# Recognition of a BrnT family toxin by a nanobody

The target is a bacterial BrnT family toxin: MKIEKVVIPAGIENKIESKHNVRVNEIRQALINEPRIRFAEKGNVKGNDVYVAFGRTFGGRYLSVFFVYKPENKTGIVISARDMTKKERKAYGKK

The starting nanobody, numbered sequentially along its chain, is: EVQLVESGGGVVQPGGSLRLSCVASRINVENAFMAWYRQTPGNQRDWLATIDTRGEKLYADSVKGRFTVSRDNAKNTVYLQMNSLRPEDTALYYCRDDVYDYWGQGTLVTVSS

Predicted structure:
Amino acid sequence: MKIEKVVIPAGIENKIESKHNVRVNEIRQALINEPRIRFAEKGNVKGNDVYVAFGRTFGGRYLSVFFVYKPENKTGIVISARDMTKKERKAYGKK
Amino acid sequence: EVQLVESGGGVVQPGGSLRLSCVASRINVENAFMAWYRQTPGNQRDWLATIDTRGEKLYADSVKGRFTVSRDNAKNTVYLQMNSLRPEDTALYYCRDDVYDYWGQGTLVTVSS
């Protein structure tokens, strides 16, 4: 998967900040800093499915970033972000 | 193709109330991140409220306590209840599917004495 553009809608950005205290720049860093990407679930539009990126911010914070991938324009639309669970962090560390 | 149609705009006096509706087709509002925005001339569209797939509601500080977003899944409709309206709430109001980037054409709200 190649992601050339990351979009974070304003309502979703506000939700992520208020619920998880995750900033836009942390989301962007996690997506460029050696992310491990996995299929999560089917999306609401055929061919635009949900993935999770496991990544680390430059400040060392471990994030799980959920996004819809649009392969037609190589765009990730962020729908959620949170700290990794303990299990996810252990799996990410083992590569 | 997905369509979102806003309605319920009009002219109201300050302190008044208005309920906007957004009827969706070709998407299921129950499974979408549905949002309301507004726009004044010469400015960008401002986010106001979101109702997510779990029914959780989020609001911009400027409207918190005055506006309520809701949905009726059987009618595939999202609502914005606007109370305690002020002249600065005068704008074109849009419904959006935030994830898939579908917009309605907007409904005009004018708050004027």

All structures and binding outcomes here are computed predictions, not laboratory measurements.

## 1. Positions 56 and 58

The first step makes two swaps in the binder's CDR2, E to D at position 56 and L to R at position 58. Predicted recognition of the target is poorer than in the parent, meaning the best design so far. In the parent, E56 forms a salt bridge with target K19 and L58 rests against target K15. The variant cannot be placed reliably, so its contacts are unknown, and it is dropped.

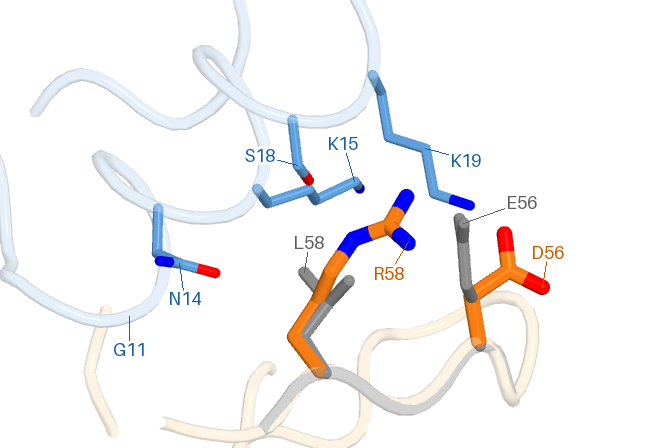
The swaps at 56 and 58 are overlaid on the parent's pose near target K15 and K19, with old side chains gray, new ones orange and target residues blue. Dashes in these pictures mark polar contacts in a single prediction; some don't hold up in repeat predictions, and the text doesn't count them.

## 2. Position 58

Made alone, L to R at position 58 has an unfavorable predicted effect on binding. The leucine's contact with target K15 gives way to an uncertain placement of the binder. A positive charge near target K15 and K19 may be a liability in this setting. The parent stays.

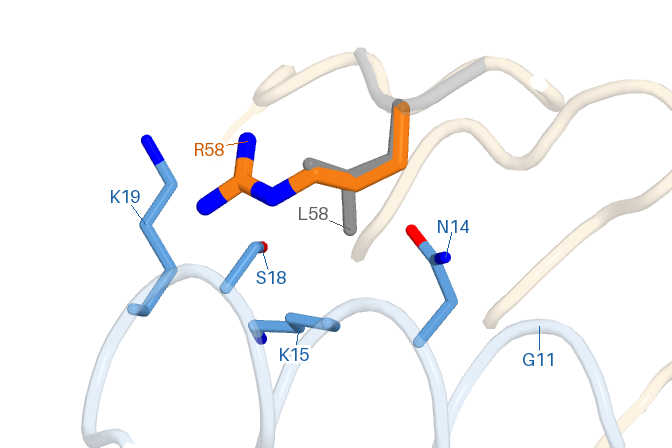
L to R at position 58 is overlaid on the parent's pose near target K15, S18 and K19.

## 3. Positions 33, 56 and 58

This step combines F to I at position 33, E to Y at position 56 and L to D at position 58, which together hurt predicted binding. In the parent, F33 of CDR1 lies against target I12 and I79. The swaps shrink that hydrophobic side chain, remove the charge that pairs with target K19 and replace the leucine beside target K15. No dependable pose emerges, and none is kept.

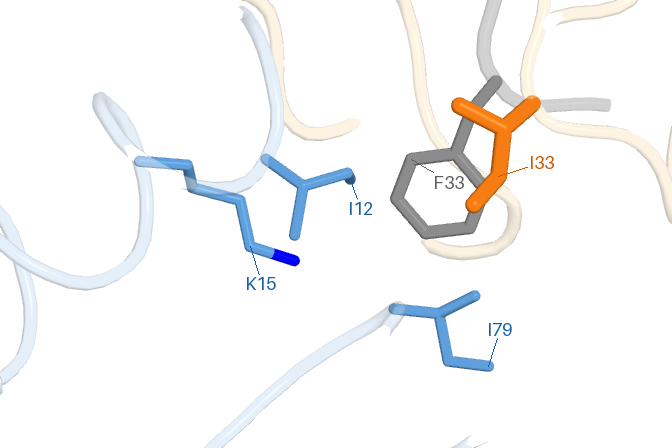
F to I at position 33 is shown with target I12, K15 and I79.

## 4. Positions 31, 96 and 99

The modeled complex suggests that N to T at position 31, R to G at position 96 and V to I at position 99 together loosen binding. In the parent, N31 has a backbone hydrogen bond with target N44, R96 grazes target P9, and V99 of CDR3 nestles against target V68, I77 and I79. The variant's placement is too uncertain to show which swap matters, and the parent stands.

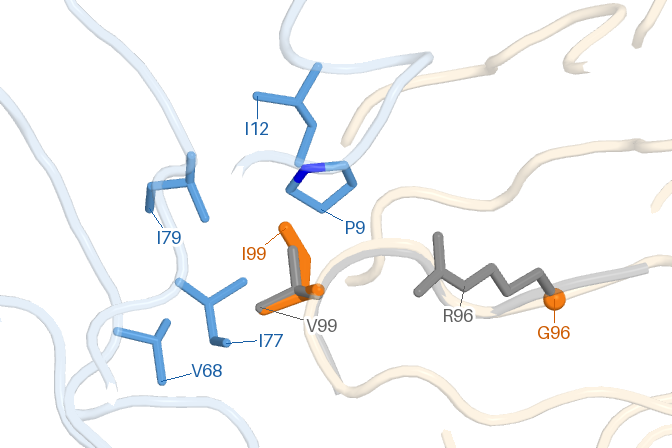
The swaps at 96 and 99 are overlaid on the parent's pose near target P9, V68, I77 and I79.

## 5. Positions 33, 53 and 58

After F to W at position 33, T to K at position 53 and L to R at position 58, predicted affinity stands far above the parent's. W33 keeps the contact with target I12 and I79, using a larger ring. K53 forms a salt bridge with target E41, where threonine had no stable partner. R58 lies along target K15 and hydrogen-bonds to target S18, while binder E56 also settles against K15.

The arginine was unfavorable alone, so the gain probably depends on one or both of its companions. This variant becomes the parent.

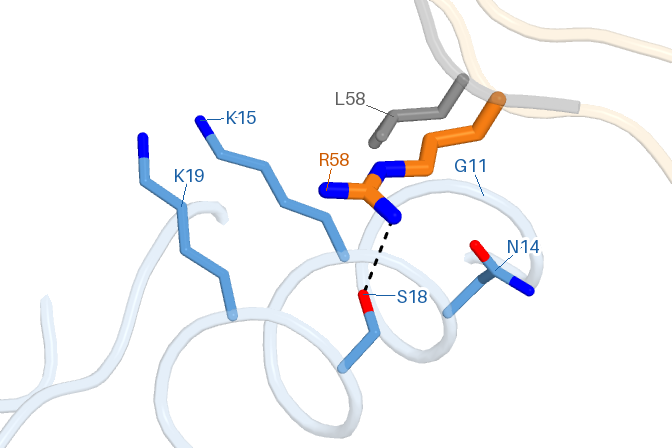
L to R at position 58 is shown with target N14, K15, S18 and K19.

## 6. Positions 52 and 99

With D to R at position 52 and V to I at position 99, predicted binding strength seems far lower than the parent's. D52 pairs with target K15, so arginine plausibly turns attraction into repulsion. Isoleucine may also crowd the hydrophobic site that valine occupies. The model finds no trustworthy arrangement, and both swaps are discarded.

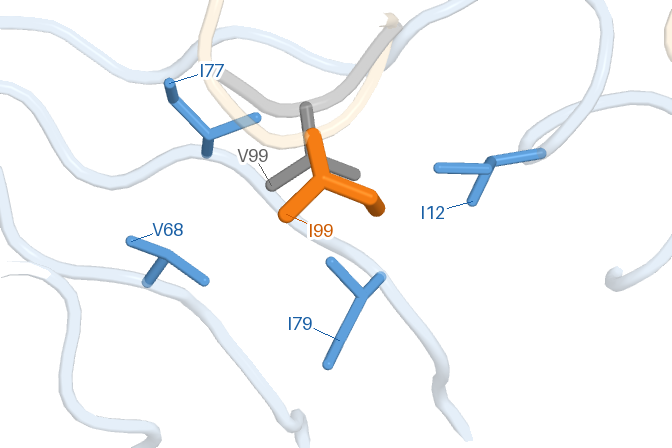
V to I at position 99 is shown with target I12, V68, I77 and I79.

## 7. Position 56

With E to Y at position 56, predicted recognition is poorer than in the parent. Tyrosine preserves the contact with target K15 but loses glutamate's salt bridges to target K15 and K19. A new hydrogen bond from binder R58 to target N14 does not appear to compensate. These lysines seem to favor an acidic partner, and E56 remains.

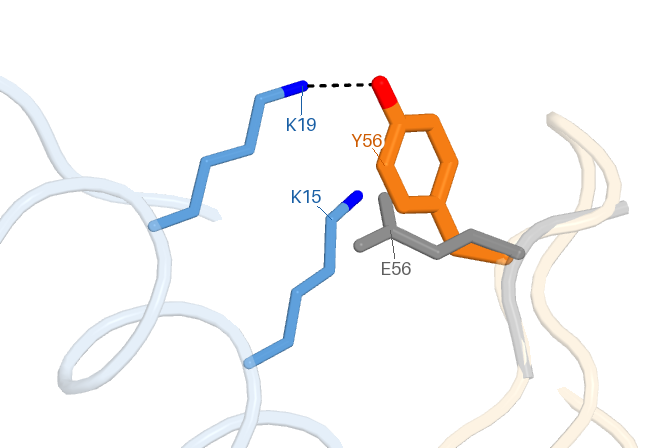
E to Y at position 56 is shown with target K15 and K19.

## 8. Positions 50, 52 and 102

Together, T to D at position 50, D to R at position 52 and Y to G at position 102 have a strongly unfavorable predicted effect. In the parent, T50 and Y102 only brush target G11 and V45, respectively. The variant has no reliable pose and is set aside. As in step 6, the charge facing target K15 is reversed, which casts suspicion on R52 without isolating it.

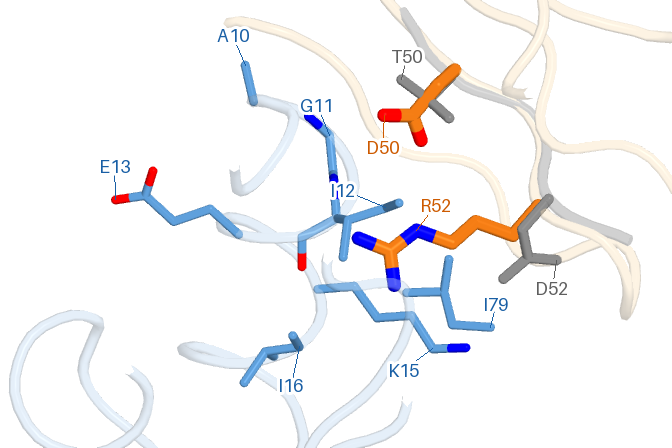
The swaps at 50 and 52 are overlaid on the parent's pose near target G11, I12 and K15.

## 9. Positions 59 and 98

Y to S at position 59 and D to E at position 98 jointly hurt predicted binding. E98 retains the contact with target P9 and adds hydrogen bonds to the backbone of target A10 and G11. However, S59 loses tyrosine's light touch on target N14, and binder Y100 no longer presses against target N48. Added hydrogen bonds do not guarantee a gain, and the parent is retained.

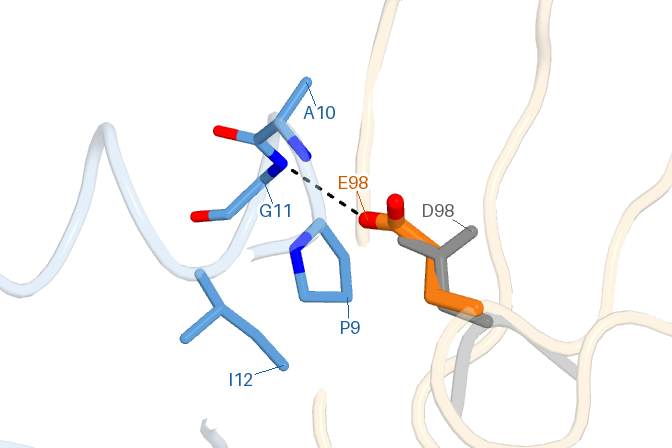
D to E at position 98 is shown with target P9, A10 and G11.

## 10. Positions 33, 98 and 99

Modeling suggests that W to L at position 33, D to Y at position 98 and V to L at position 99 greatly loosen binding. Both binder residues that meet target I79 are reshaped, and a bulky ring replaces the aspartate beside target P9. Hydrophobic fit may depend on shape as well as greasiness, although no settled pose is available to check this. The swaps are dropped.

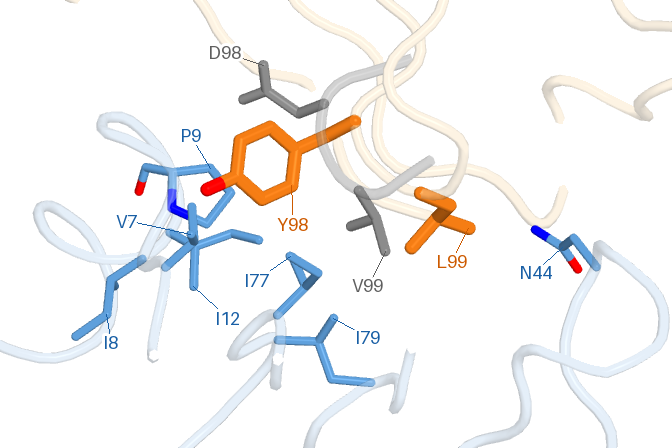
The swaps at 98 and 99 are overlaid on the parent's pose near target P9, I77 and I79.

## 11. Positions 33, 100 and 102

After W to F at position 33, Y to F at position 100 and Y to N at position 102, expected affinity stands far below the parent's. The parent's Y100 lies against target N44, V45, N48 and V68 and hydrogen-bonds to the backbone of N44 and N48. Phenylalanine lacks the hydroxyl suited to such bonds, but the ring at 33 also shrinks, so the cause is unresolved. The binder's position becomes uncertain, and the parent stays.

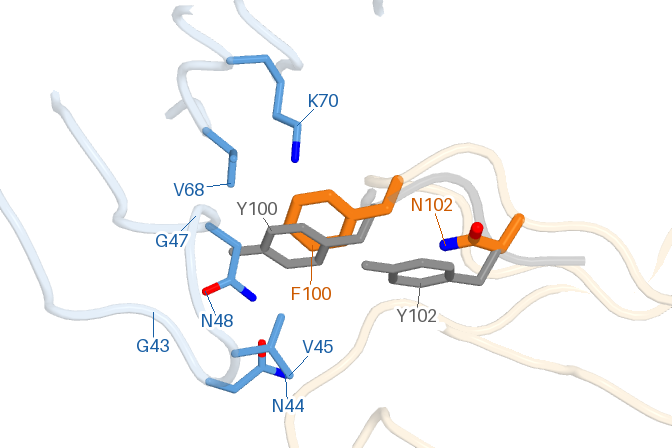
The swaps at 100 and 102 are shown with target N44, V45, N48 and V68.

## 12. Positions 98, 100 and 102

With D to N at position 98, Y to Q at position 100 and Y to D at position 102, computed binding strength seems far lower than the parent's. Glutamine can hydrogen-bond but lacks the ring that rests on target V45 and V68. The charge beside target P9 also disappears. No credible pose separates these effects, and nothing is carried forward.

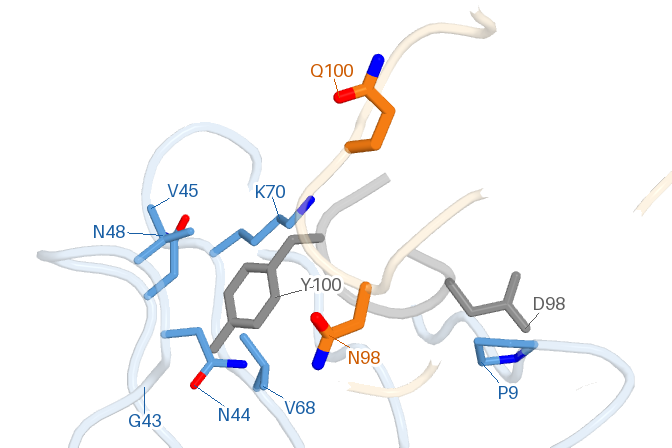
The swaps at 98 and 100 are overlaid on the parent's pose near target P9, N44, V45 and N48.

## 13. Positions 50 and 56

With T to S at position 50 and E to D at position 56, predicted recognition improves over the parent. S50 skims target G11 as threonine did, and D56 keeps the salt bridges to target K15 and K19. These unchanged contacts do not explain the gain. Both swaps enter the new parent.

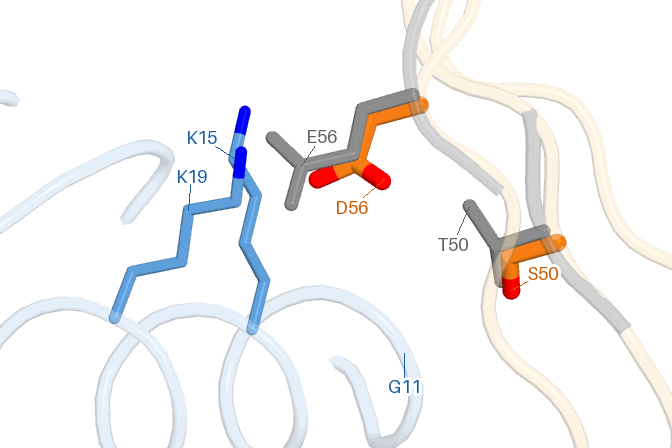
The swaps at 50 and 56 are shown with target G11, K15 and K19.

## 14. Position 54

R to E at position 54 has a favorable predicted effect on binding. Arginine made only glancing contact with the like-charged target K15, whereas glutamate forms a salt bridge with it. Binder D56 gives up its own bridge to K15, and binder V99 gains a backbone hydrogen bond with target K70. Better charge matching is the likely benefit, and E54 is carried forward.

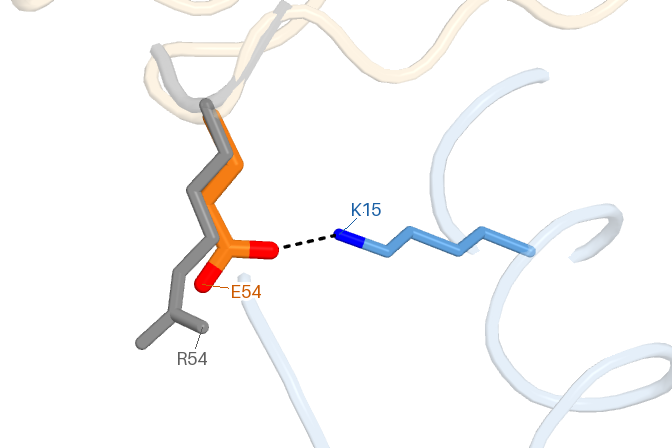
R to E at position 54 is shown with target K15.

## 15. Positions 53 and 100

K to G at position 53 and Y to K at position 100 severely hurt predicted binding. Glycine loses the salt bridge to target E41. K100 gives up tyrosine's hydrogen bonds and only grazes target V45, N48 and K70. Binder N31 also loses its bond to target N44, and binder V99 its contacts with target K70 and I77. The disruption thus spreads beyond the swapped residues, and the parent stands.

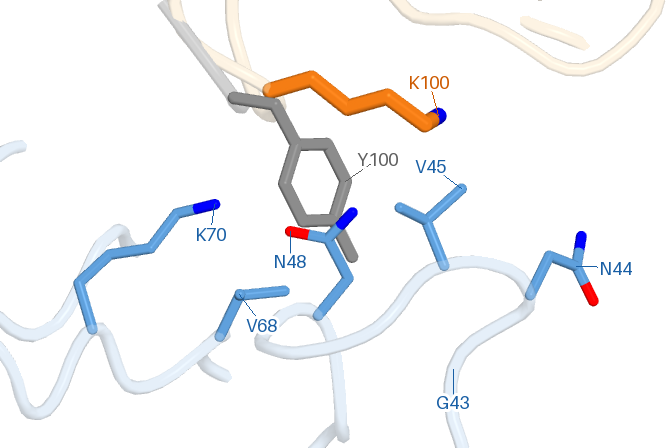
Y to K at position 100 is shown with target N44, V45, N48 and K70.

## 16. Position 58

The modeled complex suggests that R to P at position 58 leaves binding about unchanged. Arginine lies against target N14 and K15 and hydrogen-bonds to target S18. Proline instead rests on target G11 and N14, while binder D56 regains its salt bridge to K15. The exchanges may offset one another, and the parent keeps R58.

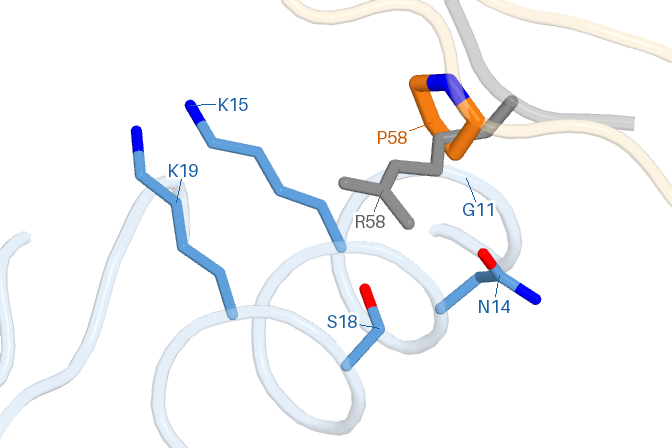
R to P at position 58 is shown with target G11, N14, K15 and S18.

## What the predictions favor

The best design comes from step 14 and is predicted to bind far better than the start, with a confidently modeled interface: EVQLVESGGGVVQPGGSLRLSCVASRINVENAWMAWYRQTPGNQRDWLASIDKEGDKRYADSVKGRFTVSRDNAKNTVYLQMNSLRPEDTALYYCRDDVYDYWGQGTLVTVSS

It carries W33, S50, K53, E54, D56 and R58 in place of the starting residues.

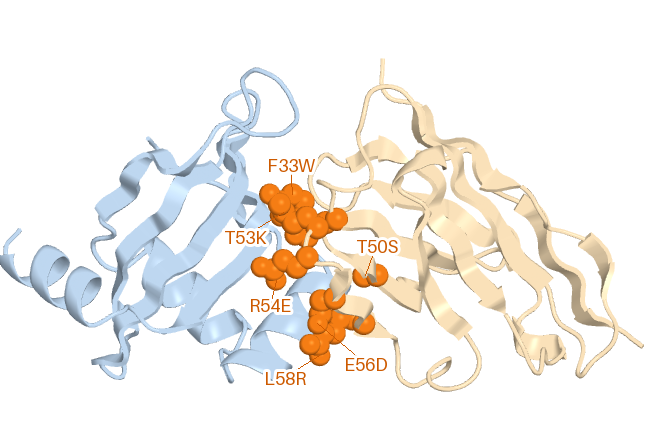
The final complex has the target in pale blue, the binder in pale orange and the changed side chains as orange spheres.

The predictions favor acidic side chains at binder positions 52, 54 and 56 around target K15, with lysine at 53 facing target E41. They favor a large aromatic at 33 against target I12 and I79, and valine at 99 against target V68, I77 and I79. Tyrosine at 100 offers both a ring and hydrogen bonding to the target loop around N44 and N48. Binder N31, W47 and D98 complete the interface at target N44, the helix from A10 to N14, and P9, respectively. Position 58 accepts arginine or proline in the final setting.

The clearest things to avoid, each tested by a single swap, are arginine at 54 and tyrosine in place of the acid at 56. The predictions also disfavor arginine at 52, smaller residues at 33, larger ones at 99 and replacement of Y100, although those changes appear only in combination with others.